The target is pyridoxamine 5'-phosphate oxidase.

Target sequence: MCPAHGPGPDLAALVGRRLTGVVASWYSHEGERAADPVVVWLRDDRGGCTFVATGSDWCLIVADDRPHADVDLGEWGRLDVRDAPHDTPFAPHLGHPVLAAREEHTPLTGRTALELDFPTGTVRCESWDGDLRLTGTGTPR

Starting minibinder sequence: VSRLAIIKIGLEVNDDTEFILEIIDEAAKFLKENPEFLKDPEKMRELREEYREYAKEYKEENQ

Co-folded model of the target and the binder:
């Protein structure tokens, strides 16, 4: 169970929404930026914004939430938040509707994955050893 | 030790950056001495909840 973050949006409510934008949070430390984002926000054509990230307990967090400001963590690094329309596996799906949504859970962790189907392919968001991992399996257009 | 996992504990507990950094420093010390926590989602959840309770008590005493 992932109780600290709540149940998130109803997956059925995501179906039919068009992906209109992607925002990502990127972690860097000592000038080195991680290759994968730590958070993505999926903007849709109904004014919604879906937050996807991993928690310290390894769960995949899916919530209705808006992008935050950059965070300066001093010696621990920084989080930079920016529009990322071309920098994630969601890029080929911009402008396309979500056709289906699925989740995976385990008893120990709670939610571990979210898959979103678009006419242009599928994006899998998962907690991989506690880190956000985004993979695409679709046909690029 | 995963730096990002430790940072997430702080971010999940409070939005005050200075307090977040204190939590991150304390969690780093604890996890250095108890590295098995990093491999166990339930232990990490318990640790986060401990810090969340601490942050709640701090707020109540200082608000």
């Amino acid at each position: 169970m992932c109780p600290a973050h709540g149940p998130g949006p109803d997956l059925a409510a995501l179906v039919g929404r068009r992906l209109t934008g992607v925002v990502a949070s990127w972690y860097s430390h000592e000038g080195e930026r991680a290759a994968d984002p730590v958070v993505v926000w999926l903007r849709d054509d109904r004014g919604g914004c879906t937050f996807v990230a991993t928690g310290s307990d390894w769960c995949l967090i899916v919530a209705d939430d808006r992008p935050h400001a950059d965070v300066d963590l001093g010696e621990w690094g920084r989080l930079d938040v920016r529009d990322a329309p071309h920098d994630t596996p969601f890029a080929p799906h911009l402008g396309h509707p979500v056709l289906a949504a699925r989740e995976e859970h385990t008893p120990l962790t709670g939610r571990t994955a979210l898959e979103l189907d678009f006419p242009t392919g599928t994006v899998r968001c998962e907690s991989w050893d506690g880190d956000l991992r985004l993979t695409g399996t679709g046909t690029p257009r | 030790v995963s730096r990002l996992a430790i940072i997430k504990i702080g971010l999940e507990v409070n939005d005050d950056t200075e307090f977040i950094l204190e939590i991150i420093d304390e969690a780093a010390k604890f996890l250095k001495e108890n590295p098995e926590f990093l491999k166990d989602p339930e232990k990490m959840r318990e640790l986060r909840e401990e810090y969340r309770e601490y942050a709640k008590e701090y707020k109540e005493e200082n608000q």

All structures and binding effects here come from computation, not from experiment.

Step 1 makes Lys8His + Arg52Ala in the starting binder, and predicted binding is weaker. Binder Lys8, on helix 1, hydrogen-bonds to target Thr54 and the Gly130 backbone, while binder Arg52 only grazes target Ala4. The shorter histidine may not reach lysine's partners, but the variant cannot be placed reliably. The starting design remains the current lead.

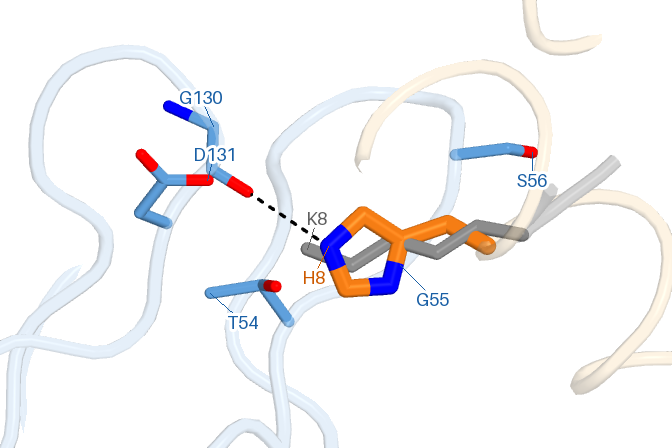
Lys8His near target Thr54 and Gly130, with the old side chain gray, the new one orange and target residues blue. Here and below, any dashes link polar atoms that lie close in one sampled model; the text goes by what most predictions agree on, which may be fewer bonds.

Step 2, Lys8Gln + Arg48Lys, is predicted to diminish binding. Glutamine removes the charge at binder position 8, and lysine replaces a helix 4 arginine that forms a salt bridge with target Asp57. Either mutation could be responsible, and the new contacts are uncertain.

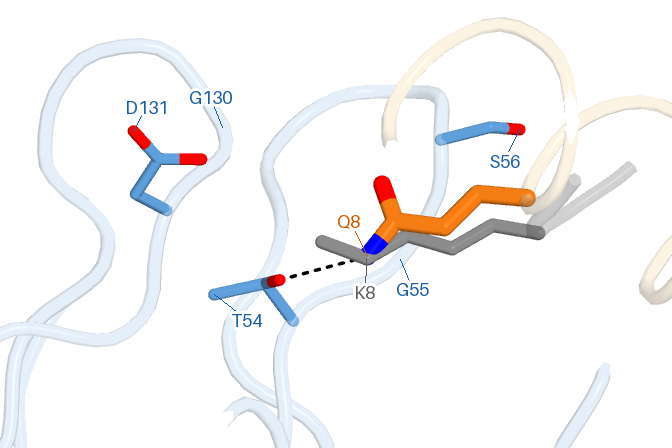
Lys8Gln beside target Thr54, Ser56 and Gly130.

In step 3, Glu12Gly + Asp25Ala is predicted to bind far more weakly. Binder Glu12 hydrogen-bonds to both the side chain and backbone of target Ser56, and binder Asp25 to target Trp76. No dependable pose emerges, but neither replacement has a side chain that can make these bonds, and glycine may also loosen helix 1.

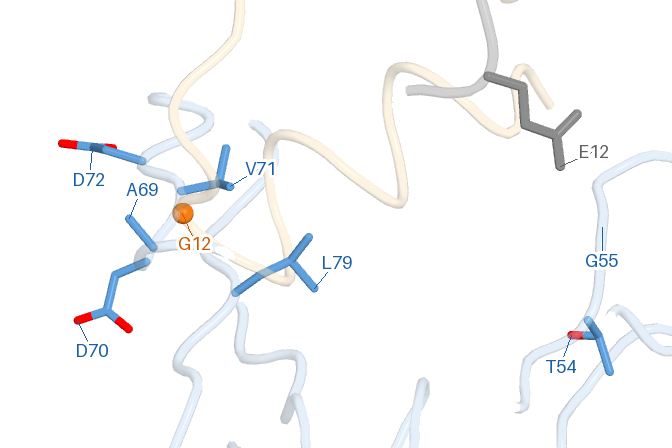
Glu12Gly, overlaid on the earlier design's pose, with target Thr54, Gly55 and Val71.

Step 4 tries Lys8His + Ile20Val, which is predicted to bind worse. Binder Ile20, on helix 2, only brushes target Leu73, and the variant's placement is unclear. Losing binder Lys8 and its hydrogen bonds is the likelier cause, since steps 1 and 2 also replace it.

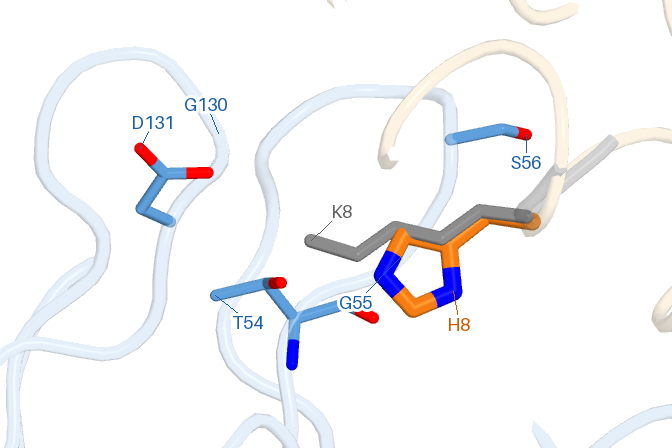
Lys8His with target Thr54, Gly130 and Asp131.

Step 5, Ile9Leu + Gly10Met, is predicted to boost binding greatly. On helix 1, binder Leu9 rests against target Ser56, which isoleucine hardly reaches, while Met10 makes no lasting target contact. Binder Lys8 trades some packing for a salt bridge with target Asp131, and binder Lys39 meets target Trp58. Both new residues favor helices more than the old ones, so a steadier helix 1 may explain the gain. This variant becomes the current lead.

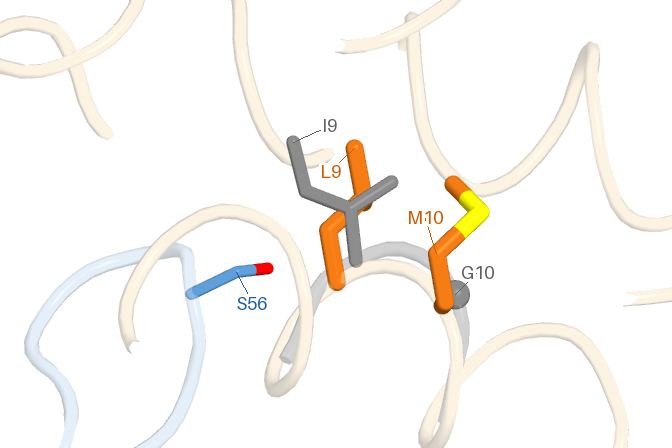
Ile9Leu + Gly10Met with target Ser56.

With Lys8Thr + Leu21Gln in step 6, predicted binding is much weaker. Binder Thr8 lies against target Gly55 and Ser56 but loses lysine's bonds to Thr54, Gly130 and Asp131. Binder Gln21 keeps contact with target Leu73 and adds a hydrogen bond to the Asp72 backbone, apparently too little compensation.

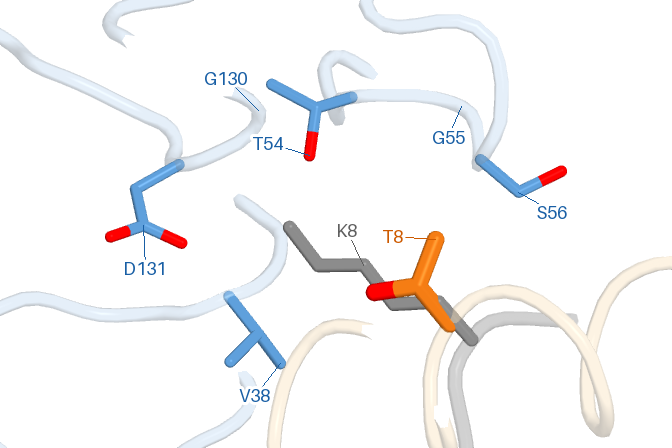
Lys8Thr among target Thr54, Gly55, Ser56 and Asp131.

Step 7 introduces Ile7Val + Ile20Pro and is predicted to diminish binding sharply. Binder Val7 still touches target Tyr27 and Leu73 but no longer Trp76. Binder Pro20 loses a faint contact with target Leu73 and, lacking a backbone amide hydrogen, may distort helix 2.

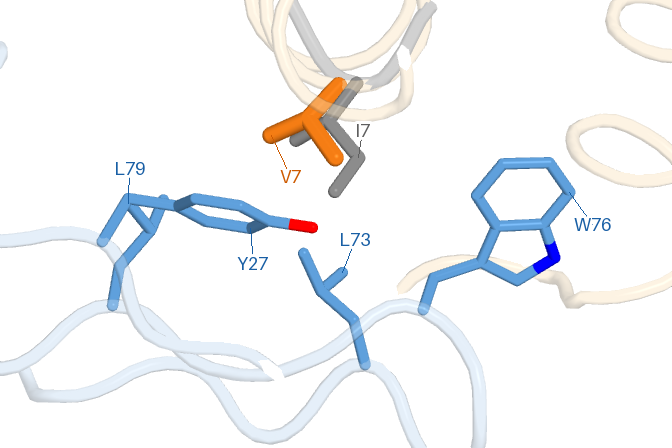
Ile7Val facing target Tyr27, Leu73 and Trp76.

In step 8, Val1Ser + Ala5Thr is predicted to bind more tightly. Neither original residue holds a target contact. Now binder Thr5 sits against target Ser56, and the terminal Ser1 just reaches target Asp131. Binder Lys8 regains its packing with target Ser56 but loses its salt bridge, and binder Arg3 loses its hydrogen bond to target His29. Small hydroxyl side chains may suit this polar patch, and both mutations join the current lead.

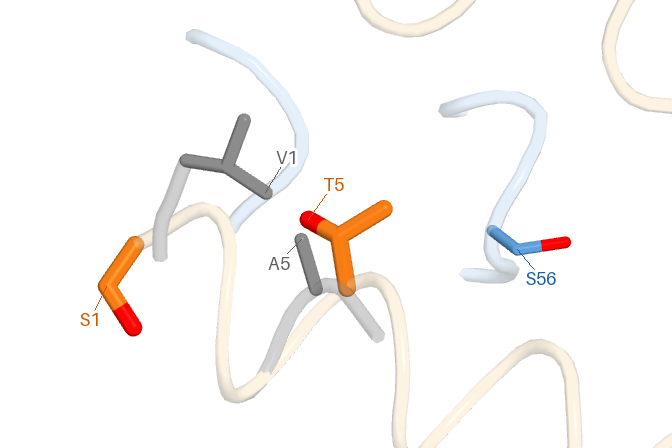
Val1Ser + Ala5Thr with target Ser56.

Step 9, Lys32Glu + Lys39Asn, leaves predicted binding about the same. Binder position 32 has no stable target contact with either charge, and Asn39 on helix 3 leans on target Trp58 as lysine does. That contact seems not to need a charge. Neither mutation is kept.

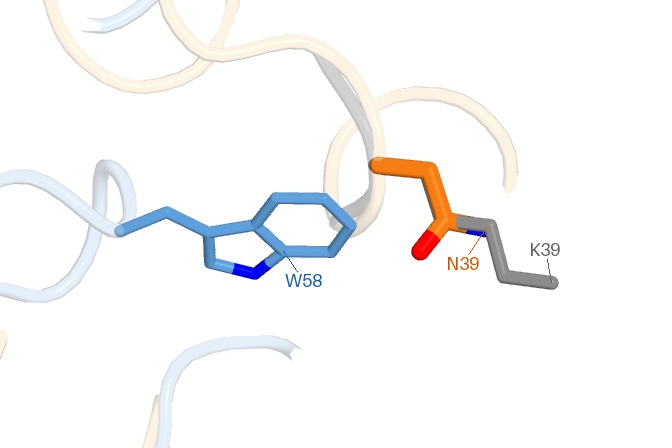
Lys39Asn next to target Trp58.

Step 10 pairs Ile7Val + Leu31Phe, with essentially no change in predicted binding. Binder Val7 holds target Leu73 and Trp76 but loses Tyr27, and binder position 31 stays out of the interface. Valine's apparent tolerance here points to proline as the main problem in step 7. The current lead stands.

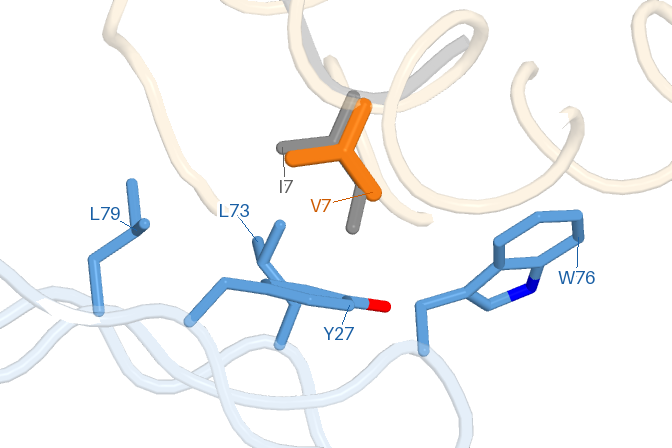
Ile7Val with target Tyr27, Leu73, Trp76 and Leu79.

For step 11, Ile20Tyr + Arg48Tyr is predicted to bind far worse. Binder Tyr20 touches target Val71 as well as Leu73. Binder Tyr48 lies against target Ala4 and His5 but gives up arginine's salt bridge with Asp57. Binder Asp25 also ends up near target Glu75, so lost attraction and new repulsion may outweigh the added packing.

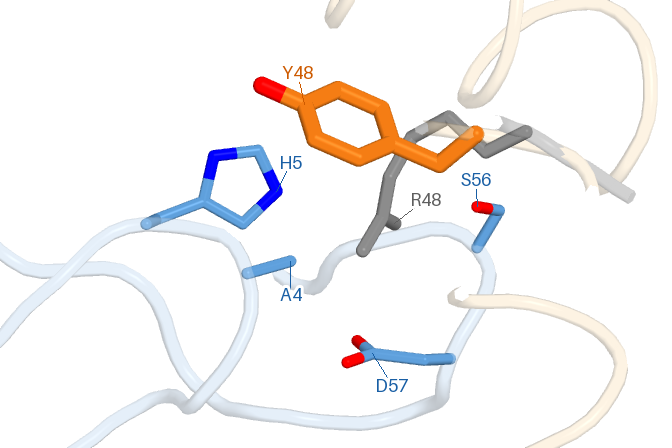
Arg48Tyr near target Ala4, His5 and Asp57.

Step 12 makes Ile6Thr + Leu21Gln, and predicted binding is weaker. Binder Thr6 retains contact with target Trp76, but binder Gln21 only skims target Leu73, where leucine packs. Both mutations put polar groups against a hydrophobic surface, probably a poorer match.

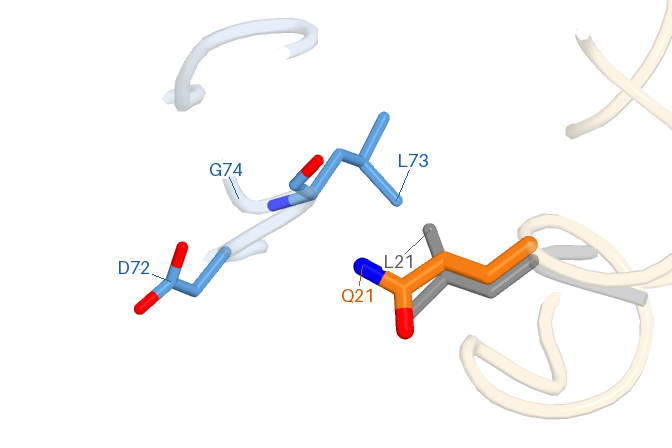
Leu21Gln beside target Asp72, Leu73 and Gly74.

Ile20Leu + Ile24Val, step 13, is predicted to diminish binding greatly. In the current lead, binder Ile20 rests on target Leu73, a contact that leucine loses. The smaller binder Val24 still meets target Trp76. Helix 2 seems to need a particular shape as well as hydrophobicity, though the contacts hardly explain so large a drop.

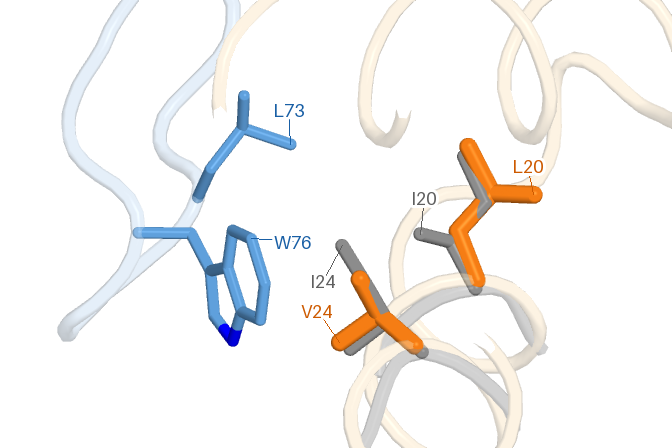
Ile20Leu + Ile24Val with target Leu73 and Trp76.

In step 14, Lys8Thr + Leu9Phe is predicted to bind much more weakly. Binder Phe9 keeps the contact with target Ser56, while binder Thr8 again lacks the hydrogen bonds to target Thr54 and Gly130. New hydrogen bonds form from binder Ser1 to target Asp129 and Asp131, and from binder Thr5 to target Trp58, but they appear not to offset the loss.

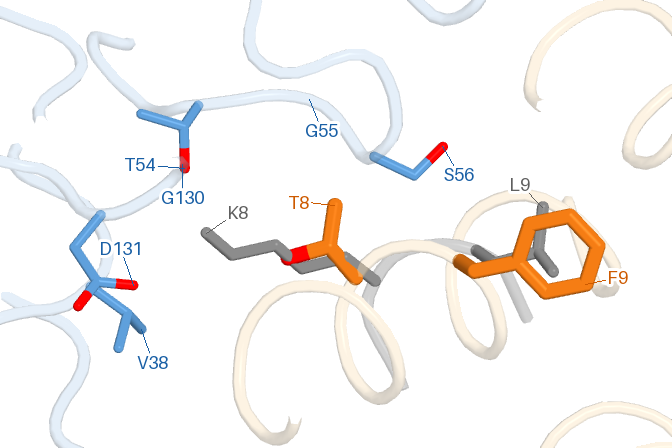
Lys8Thr + Leu9Phe near target Thr54, Ser56 and Gly130.

Step 15 tests Arg3Tyr + Arg48Tyr, and predicted binding is far weaker. Binder Arg3 lies along target Tyr27, His29 and Trp76, and binder Arg48 pairs with target Asp57. The variant has no trustworthy pose, but a neutral tyrosine cannot keep that salt bridge, a possible cause shared with step 11.

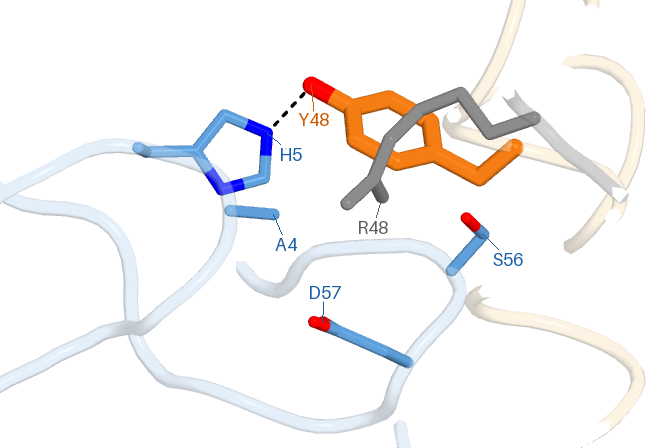
Arg48Tyr with target Ala4, Ser56 and Asp57.

Step 16, Glu12His + Arg45Tyr, is predicted to bind much worse. Binder His12 touches only target Gly55, losing the hydrogen bonds to Ser56. On helix 4, binder Tyr45 keeps target Pro3 but loses the salt bridge with Asp57 and the hydrogen bonds to the Leu108 and Thr109 backbones. The rings seem unable to reproduce either polar network.

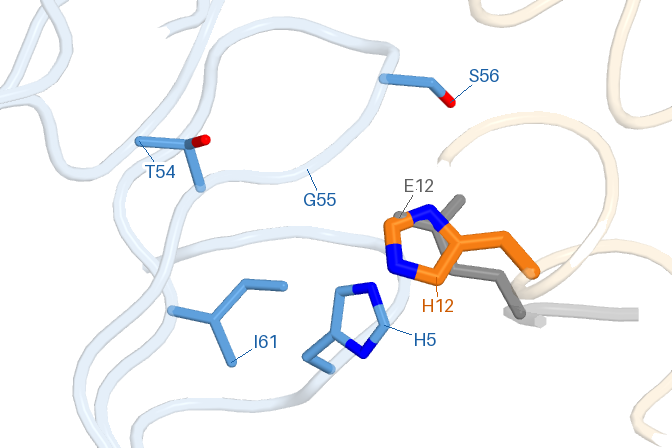
Glu12His among target His5, Gly55 and Ser56.

With Glu12Asn + Glu42His in step 17, predicted binding is much weaker. Binder His42 contacts target Leu108 just as glutamate does. Binder Asn12 still bonds to the backbone of target Ser56 but loses the bond to its hydroxyl and the packing on His5 and Gly55. Glutamate's reach and charge probably matter here.

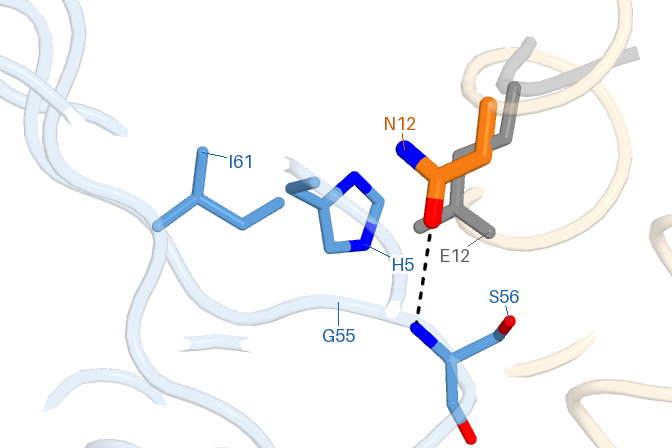
Glu12Asn beside target His5, Gly55 and Ser56.

The best design is the lead from step 8, carrying Val1Ser + Ala5Thr + Ile9Leu + Gly10Met. It is predicted to bind far more tightly than the start, with a confidently modelled interface.

Final sequence: SSRLTIIKLMLEVNDDTEFILEIIDEAAKFLKENPEFLKDPEKMRELREEYREYAKEYKEENQ

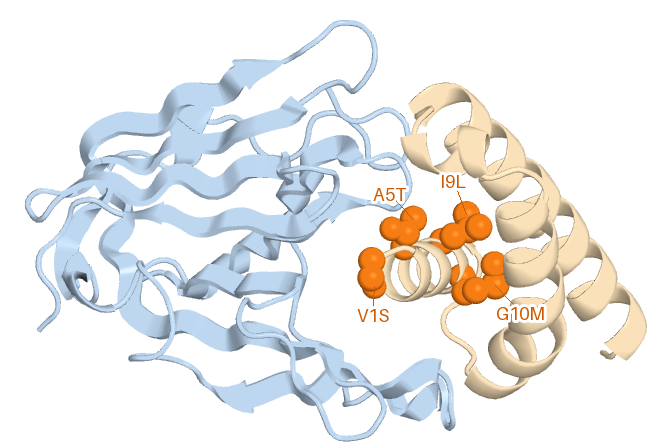
The final complex, with the target pale blue, the binder pale orange and side chains that differ from the start as orange spheres.

The predictions favor a binder that serves three target patches, although paired mutations leave each residue's role an inference. Around target Thr54, Ser56 and Gly130, they favor the long, charged binder residues Lys8 and Glu12, supported by Thr5 and Leu9, with helix-forming Met10 alongside. A salt bridge to target Asp131 appears optional. At target Asp57, they favor arginines at binder positions 45 and 48. Over target Tyr27, Leu73 and Trp76, they favor closely fitting aliphatic side chains at binder positions 6, 7, 20, 21 and 24, with binder Asp25 hydrogen-bonding to the tryptophan.

Binder positions 31, 32 and 39 appear tolerant, and valine seems acceptable at 7. The predictions argue against shortening or neutralizing binder residues 8 and 12, replacing the interface arginines with tyrosine, putting polar groups on the hydrophobic face, and introducing glycine or proline into the contacting helices.